Student: The target is the bacterial lasso peptide biosynthesis B2 protein.

Target sequence: MTRTAAVWLRRLRGLTLREVRLLAEAQVVLLACQYERWRRPVGELLGRAEPEPERRAPSREDRRIAEAVAWAVTRAARYGVFRPQCLVRSMAIQRMLRRRGITASRINVGVRRRNGEFEAHAWIELDGVVIGDSRQHVQTFTRLPDLRLVEF

Starting minibinder: SDEYYISLVKDASKETQKVIKESDDNEEIAKALEIFAKILRAAIAKSEKARKVAKKEFDRVIAFNSSQ

Backbone model:
């Protein structure tokens, strides 16, 4: 057995049935979000990602669910059937949260120029807290202040 | 005319790309992108045919990078 296969088998051991189901859902939702990304412009997708105006704040249970969802999407994105970009990962997390009645999330976009390279990054925040991404990495970007202007 | 608004979208895209290429101020770049989005939305409001061009140009300018 190769070293890589042995690492993956160890990672699969100890998963609960709930975690396996969550990973399977994440993979399916990532594929669905990737399909939407191919068929729709970024501005439309970002407009759909705005939270409802009268959303409730997430409970402690909502945050535990969000951590599990973010974990599942991140692993499915890294080890699954394809390597989705940051916007698609953020969309998948949001969709899975909304299916569970957790509606306080927002997708943000930031830009930076580093070593002559322009970069744009998308991430999801639940009630202002970054999930499914590194806070330190997100902080290197300048947030676009009003993405509703790009809704097409 | 539709051709006017399509041209406006393309010109705004060129100007925004110039700012991205030449600026070393991330906030200036972010502001230029906001203005660009505003121009695109205004053009689409006047010409539905400009919508396809606007979507394409915005996607070209704001290409996401992976940050795993």
């Amino acid at each position: 057995m190769t070293r890589t296969a042995a690492v993956w088998l160890r990672r699969l051991r100890g998963l609960t049935l709930r975690e396996v189901r969550l990973l399977a859902e994440a993979q399916v939702v990532l594929l669905a979000c990737q399909y939407e990304r191919w068929r729709r412009p970024v501005g439309e997708l970002l407009g759909r990602a705005e939270p409802e105006p009268e959303r409730r704040a997430p409970s402690r249970e909502d945050r535990r669910i969000a951590e599990a969802v973010a974990w599942a999407v991140t692993r499915a994105a890294r080890y699954g059937v394809f390597r989705p970009q940051c916007l698609v990962r953020s969309m998948a997390i949001q969709r899975m949260l909304r299916r569970r009645g957790i509606t306080a999330s927002r997708i943000n976009v930031g830009v930076r120029r580093r070593n002559g390279e322009f970069e744009a990054h998308a991430w999801i925040e639940l009630d202002g807290v970054v999930i499914g991404d590194s806070r330190q990495h997100v902080q290197t970007f300048t947030r676009l202040p009003d993405l509703r202007l790009v809704e097409f | 005319s539709d051709e006017y608004y399509i041209s406006l979208v393309k010109d705004a895209s060129k100007e925004t790309q110039k700012v991205i290429k030449e600026s070393d101020d991330n906030e200036e770049i972010a502001k230029a992108l906001e203005i660009f989005a505003k121009i695109l939305r205004a053009a689409i409001a006047k010409s539905e045919k400009a919508r396809k061009v606007a979507k394409k140009e915005f996607d070209r300018v704001i290409a996401f990078n992976s940050s795993q």

Tutor: All structures and binding effects here are computed predictions, not measurements.

Student: What does the first step, F64H/S67P, do to the binder?

Tutor: F64 sits in a loop against the target's V42, C86, L87, V109 and A120 through A122; S67 has no lasting partner. The variant underperforms in silico and cannot be placed reliably. Histidine may be too polar for that hydrophobic pocket, or proline may distort the loop.

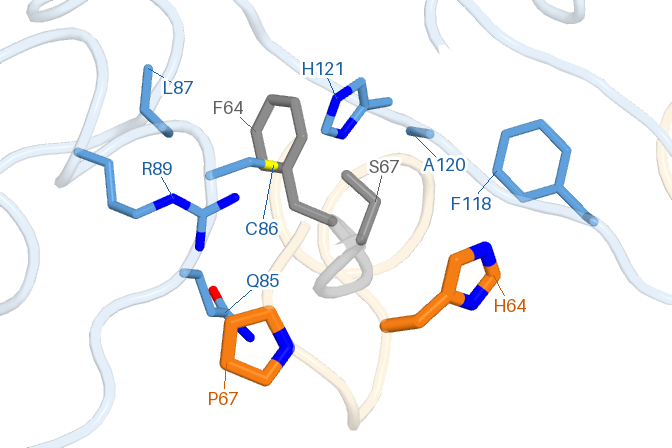
F64H/S67P overlaid on the earlier pose near target C86, L87 and H121, with old side chains gray, new ones orange and target residues blue. These views use one predicted model apiece and draw its polar contacts as dashes; the text follows the consensus of the predictions, so the two can differ.

Student: And I62W/S67L, in the same loop?

Tutor: I62 rests on the target's A120, while S67 is free. The ranking hardly moves. W62 reaches target V109, A120, L144 and L147, and L67 meets L87, A120 and H121, but binder L33 loses target V111, perhaps offsetting the gains.

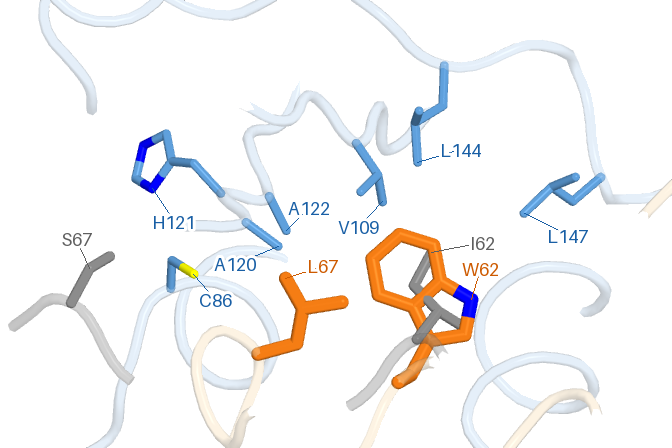
I62W/S67L near target V109, A120 and H121, with the old binder overlaid on the new pose.

Student: What about E34R/A37V in helix 2?

Tutor: E34 grazes the target's P145 and D146, and A37 lies against V150. Predicted affinity is essentially unchanged. R34 settles on target P145, while V37 gives up V150 and only brushes L147 through L149, possibly an even trade.

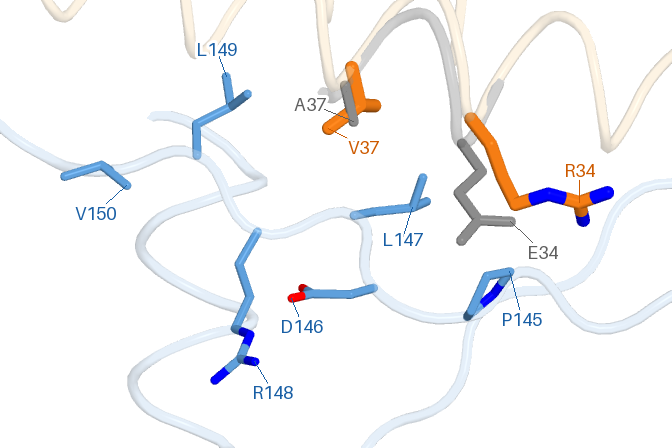
E34R/A37V beside the target stretch from P145 to V150.

Student: How does I20A/L40F fare?

Tutor: I20, in helix 1, touches the target's F118 and hydrogen-bonds to R113 through its own backbone. L40, in helix 2, leans on target F152. This pair ranks lower, with no dependable pose. Alanine may leave a gap, or phenylalanine may crowd its site.

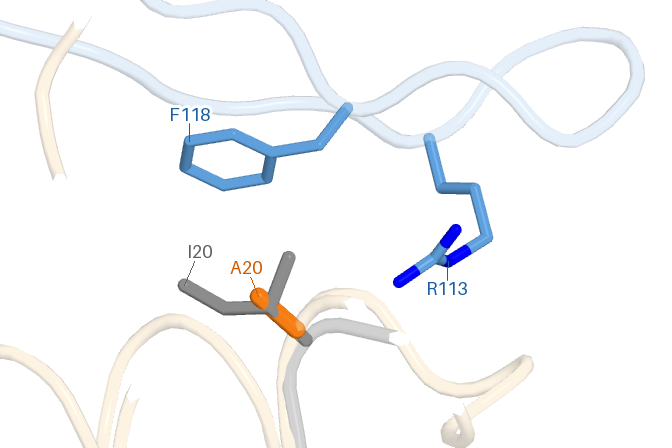
I20A beside target R113 and F118.

Student: Suppose the mutations are I62A/N65L?

Tutor: Both loop residues meet the target's A120, I62 by packing and N65 through a hydrogen bond between backbones. Predicted affinity decreases, and the binder's placement becomes uncertain. Lost bulk at 62 could be responsible, but so could the leucine.

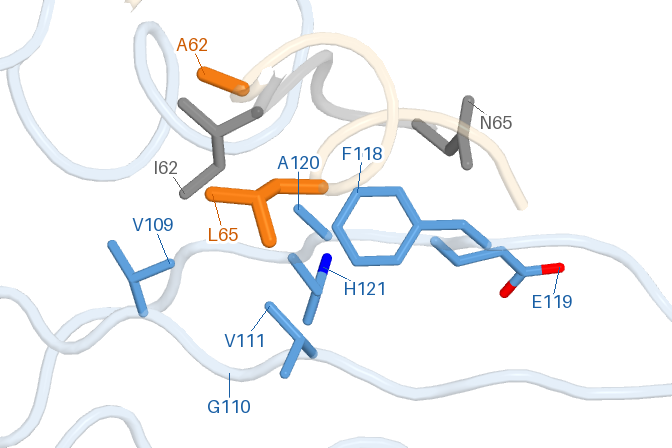
I62A/N65L overlaid on the earlier pose near target V109, F118 and A120.

Student: What happens with K21R/I62L?

Tutor: The backbone of K21, in helix 1, bonds to the target's R113, and I62 touches A120. The result is about level, so the starting sequence remains the working design. R21 keeps the bond, which needs no particular side chain, and L62 shifts to target V109.

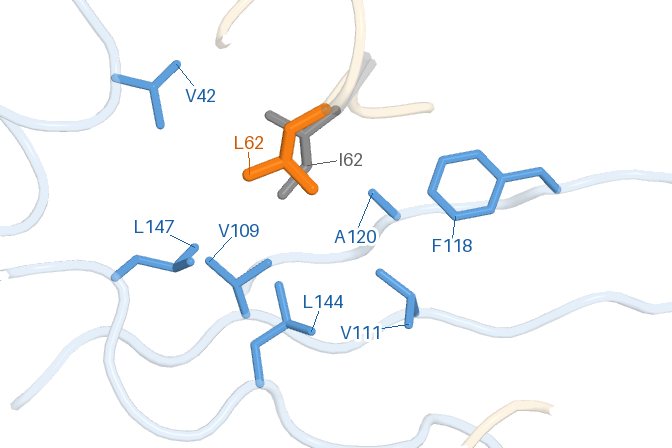
I62L among target V109, V111 and A120.

Student: And K21E/S66D?

Tutor: K21 has that backbone bond to target R113, while the loop's S66 has no regular contact. Predicted affinity increases, and this becomes the working design. E21 preserves the bond, and D66 forms a salt bridge with target R89. Negative charge plausibly suits both arginine neighborhoods, though neither mutation is tested alone.

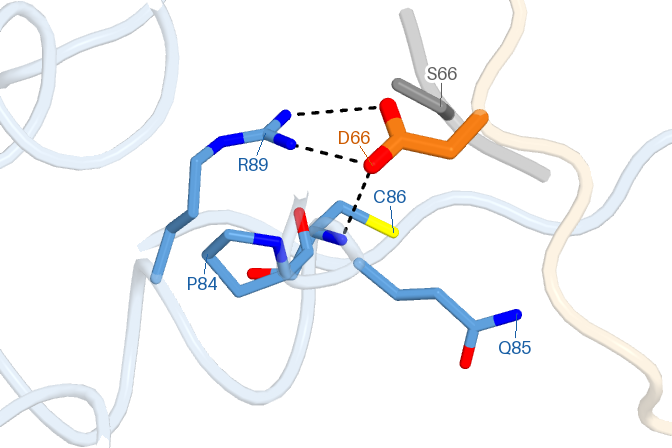
S66D near target Q85, C86 and R89.

Student: From there, what does L40W/D59E do?

Tutor: L40 contacts the target's F152, and D59, in helix 3, only skims V42 in this model. The variant ranks lower and has no trustworthy pose. Tryptophan may be too large, although the longer acid could also contribute.

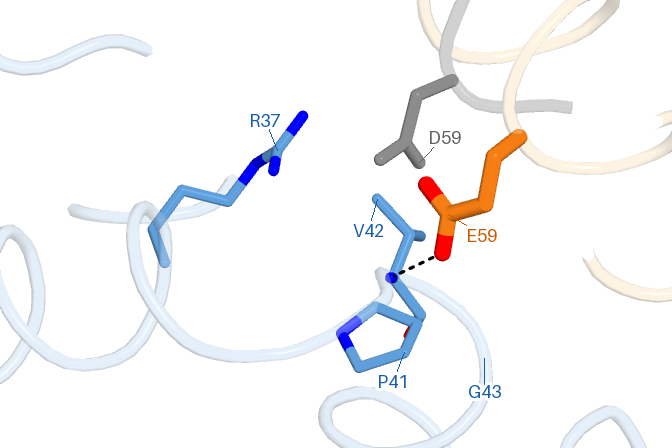
D59E near target R37, P41 and V42.

Student: How about I20V/K38R?

Tutor: I20 engages the target's R113 and F118; K38, in helix 2, has no consistent partner. The pair underperforms in silico. Yet V20 retains both contacts and R38 adds a salt bridge to target D146, so the contacts leave this result unexplained.

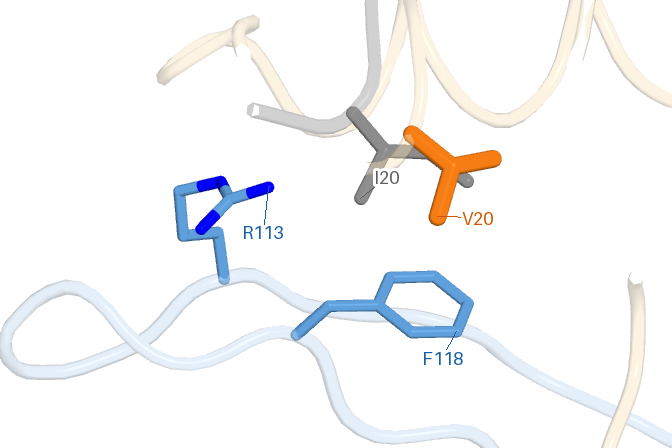
I20V next to target R113 and F118.

Student: What comes of A37S/A63R?

Tutor: A37 now lightly touches the target's V150, as the loop's A63 does A120. The modelled interface holds steady, and the working design stays. Both replacements remain marginal, which may explain why, even though hydrogen bonds appear from binder R51 and N65 to target F152 and E119, respectively.

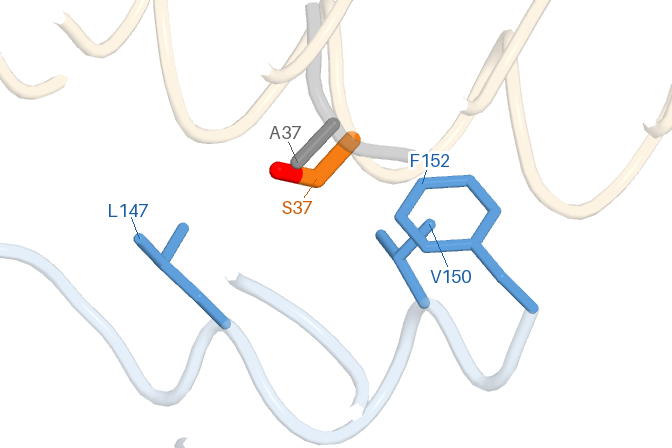
A37S near target L147, V150 and F152.

Student: And R51K/F64Y?

Tutor: R51, in helix 3, brushes the target's E151 and F152, while F64 fills its pocket. The modelled interface deteriorates. K51 lies against target F152, but Y64 lacks phenylalanine's contacts with C86, A120 and H121. The added hydroxyl may fit poorly in these nonpolar surroundings.

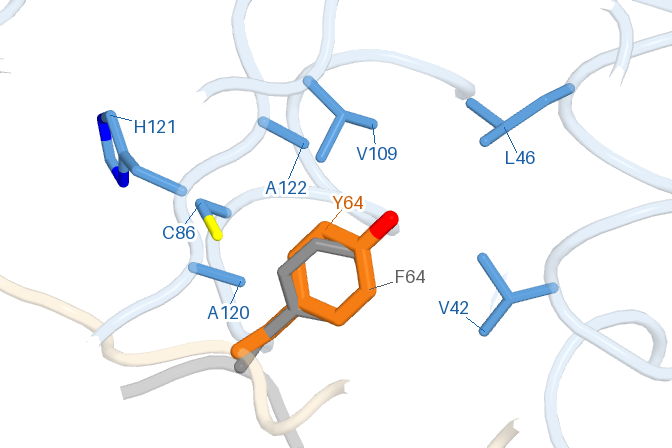
F64Y among target V42, V109, A120 and A122.

Student: What does E34M/A63P bring?

Tutor: E34 sits near the target's D146, another negative charge, and A63 just reaches A120. This step outperforms the working design in silico and replaces it. M34 lies along target L144, P145 and D146; P63 meets F118 and forms a backbone hydrogen bond with A120. Binder A37 also gains target L149. Relieved repulsion, added packing and a stiffer loop could each help.

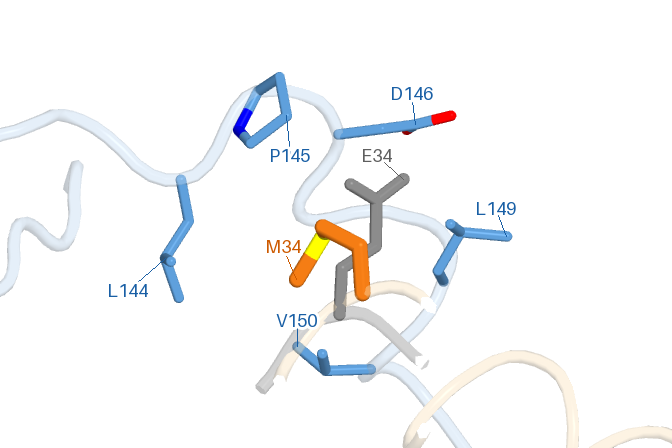
E34M beside target L144, P145 and D146.

Student: What about N26Q/I29Q in helix 2?

Tutor: N26 touches the target's R112 and bonds to the R113 backbone; I29 rests on R113 and F118. Predicted affinity decreases. Those contacts survive, and Q26 adds hydrogen bonds to target T140 and T142, so no lost contact accounts for it. Burying polar glutamine against target F118 may be costly.

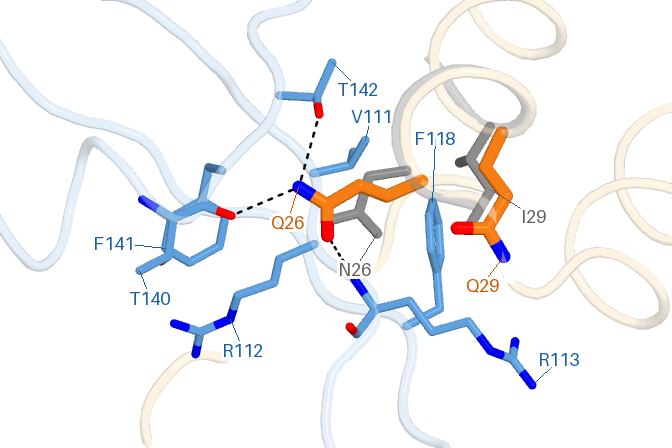
N26Q/I29Q near target R112, R113, F118 and T142.

Student: And M34T/R41I, on that same helix?

Tutor: M34 covers the target's L144 through D146, while R41 touches L149 and bonds to the R148 backbone. The variant ranks lower. T34 keeps only target P145, I41 moves to V150 and F152, and binder S23, N26 and A37 lose contacts. Despite gains elsewhere, the shorter side chains probably cover this stretch less well.

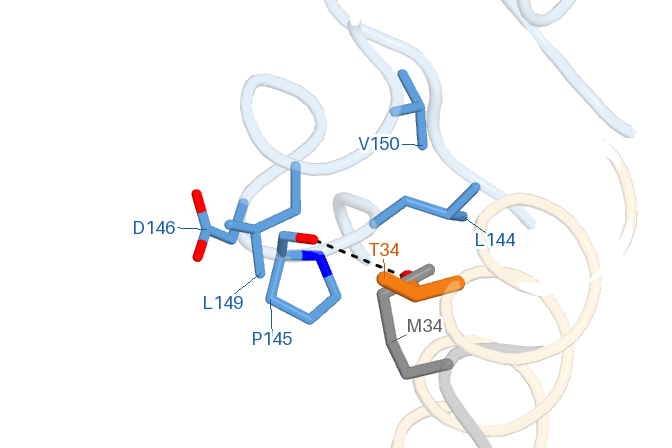
M34T alongside target L144, P145 and D146.

Student: Where does L40K/D59T land?

Tutor: L40 meets the target's F152. D59 now makes a salt bridge with target R37, touches P41 and V42, and bonds to the V42 backbone. Predicted affinity decreases sharply. K40 turns to the backbone of target G43 and L46, T59 loses the salt bridge, and helix 2 lets go of target L149. Both lost hydrophobic packing and lost charge pairing may matter.

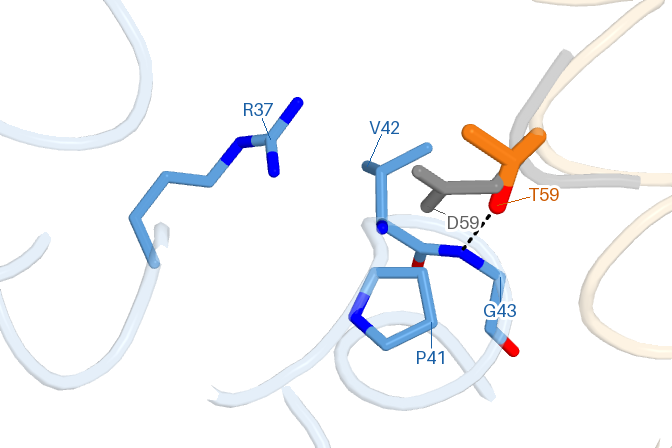
D59T near target R37, P41, V42 and G43.

Student: What follows from I29W/L40Y?

Tutor: I29 lies against the target's R113 and F118, and L40 against F152. The modelled interface deteriorates greatly. W29 adds target R112, but binder N26 loses its hold on R112 and R113. Y40 leaves target F152 for P41, and binder A37 loses target L149. The larger rings seem to shift helix 2.

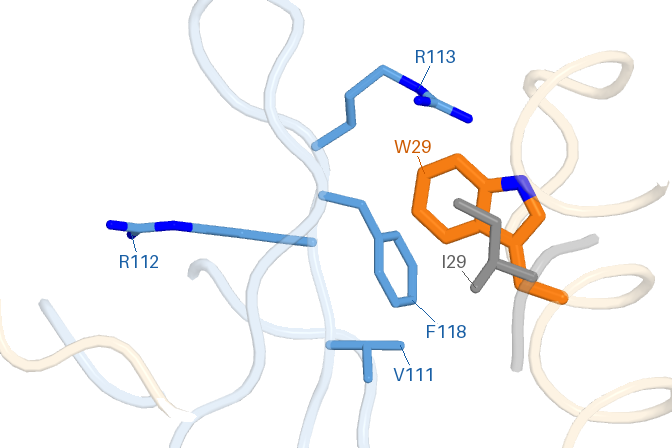
I29W beside target R112, R113 and F118.

Student: How does K55H/F64L compare?

Tutor: K55, in helix 3, touches the target's P41 and F152; F64 occupies its pocket, its backbone bonded to target Q85. The pair ranks higher and is carried forward. H55 keeps both partners and adds a hydrogen bond to the F152 backbone. L64 retains target L87, V109 and A120 through A122 but drops V42, C86 and Q85, while binder N65 picks up Q85. The pocket apparently accepts a nonaromatic hydrophobe, though either mutation could drive the gain.

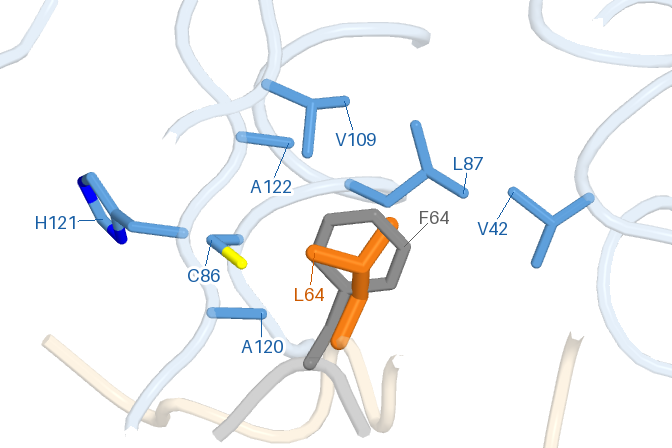
F64L among target L87, V109, A120 and A122.

Student: What about K38T/H55M?

Tutor: K38 now rests on the target's L149, and H55 holds P41 and F152. This variant underperforms in silico. T38 has no stable contact, and M55 touches target P41, G43, E44 and L149 but leaves F152. Losing that packing and backbone bond is a plausible cost, as is shortening residue 38.

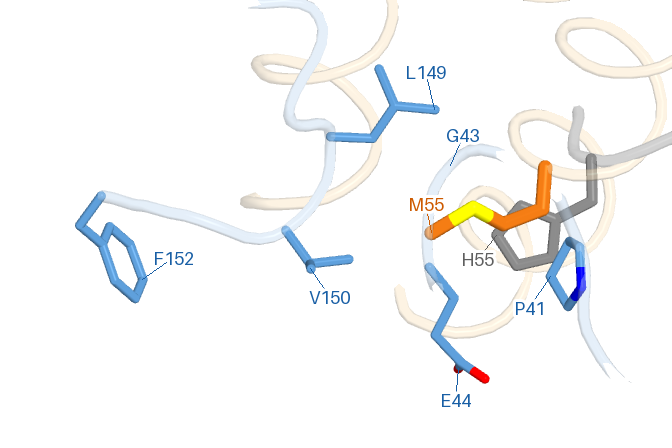
H55M near target P41, E44, L149 and F152.

Student: And A30Y/D66S?

Tutor: A30, in helix 2, sits loosely by the target's V111 and T142 through P145; D66 now hydrogen-bonds to target H121. Predicted affinity decreases. Y30 meets target T142, S66 loses the H121 bond, and binder N26 and N65 lose their contacts. Tyrosine may displace its neighbors, and serine may anchor the loop less well.

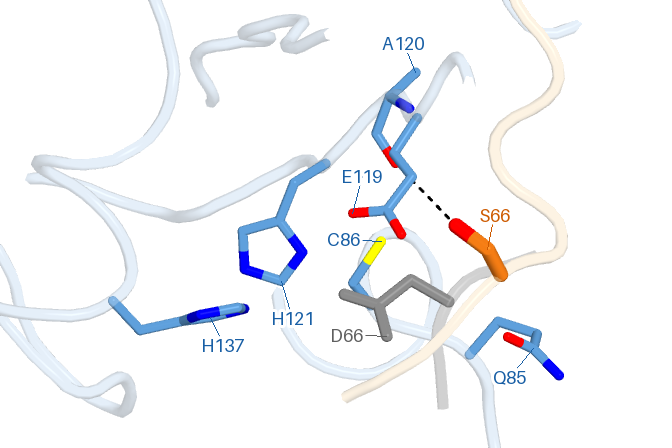
D66S near target Q85, C86 and H121.

Student: Which design comes out best overall?

Tutor: The one carrying K21E/E34M/K55H/A63P/F64L/S66D. It ranks far higher than the start, with a confidently predicted interface.

Its sequence is: SDEYYISLVKDASKETQKVIEESDDNEEIAKALMIFAKILRAAIAKSEKARKVAHKEFDRVIPLNDSQ

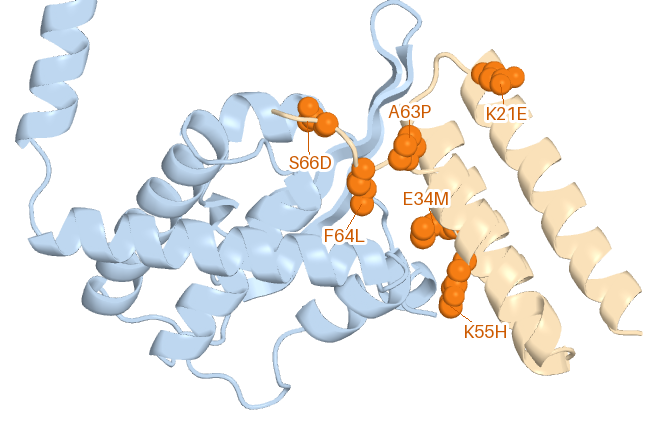
The final complex, with the target pale blue, the binder pale orange and side chains that differ from the start as orange spheres.

Student: So what does this target want from a binder?

Tutor: The mutations come in pairs, so individual preferences are inferences. The predictions favor a largely hydrophobic helix 2 face: I29 against target F118, L33 against V111 and L144, M34 along L144 through D146, and L40 and I44 against F152. The long side chains of binder K38 and R41 cover target L149, while binder I20, S23 and N26 hydrogen-bond with target R113.

On helix 3, they favor H55 and F58 against target F152, and D59 bonding to the V42 backbone. In the loop, they favor proline at 63, a nonpolar residue such as leucine at 64, and aspartate at 66 near target R89 and H121.

They argue against polar groups at 64, aromatic or charged replacements for L40, large rings at 29 or 30, and shorter side chains at 34, 38 or 41. Extra contacts alone do not reliably raise predicted affinity, especially when existing ones are lost.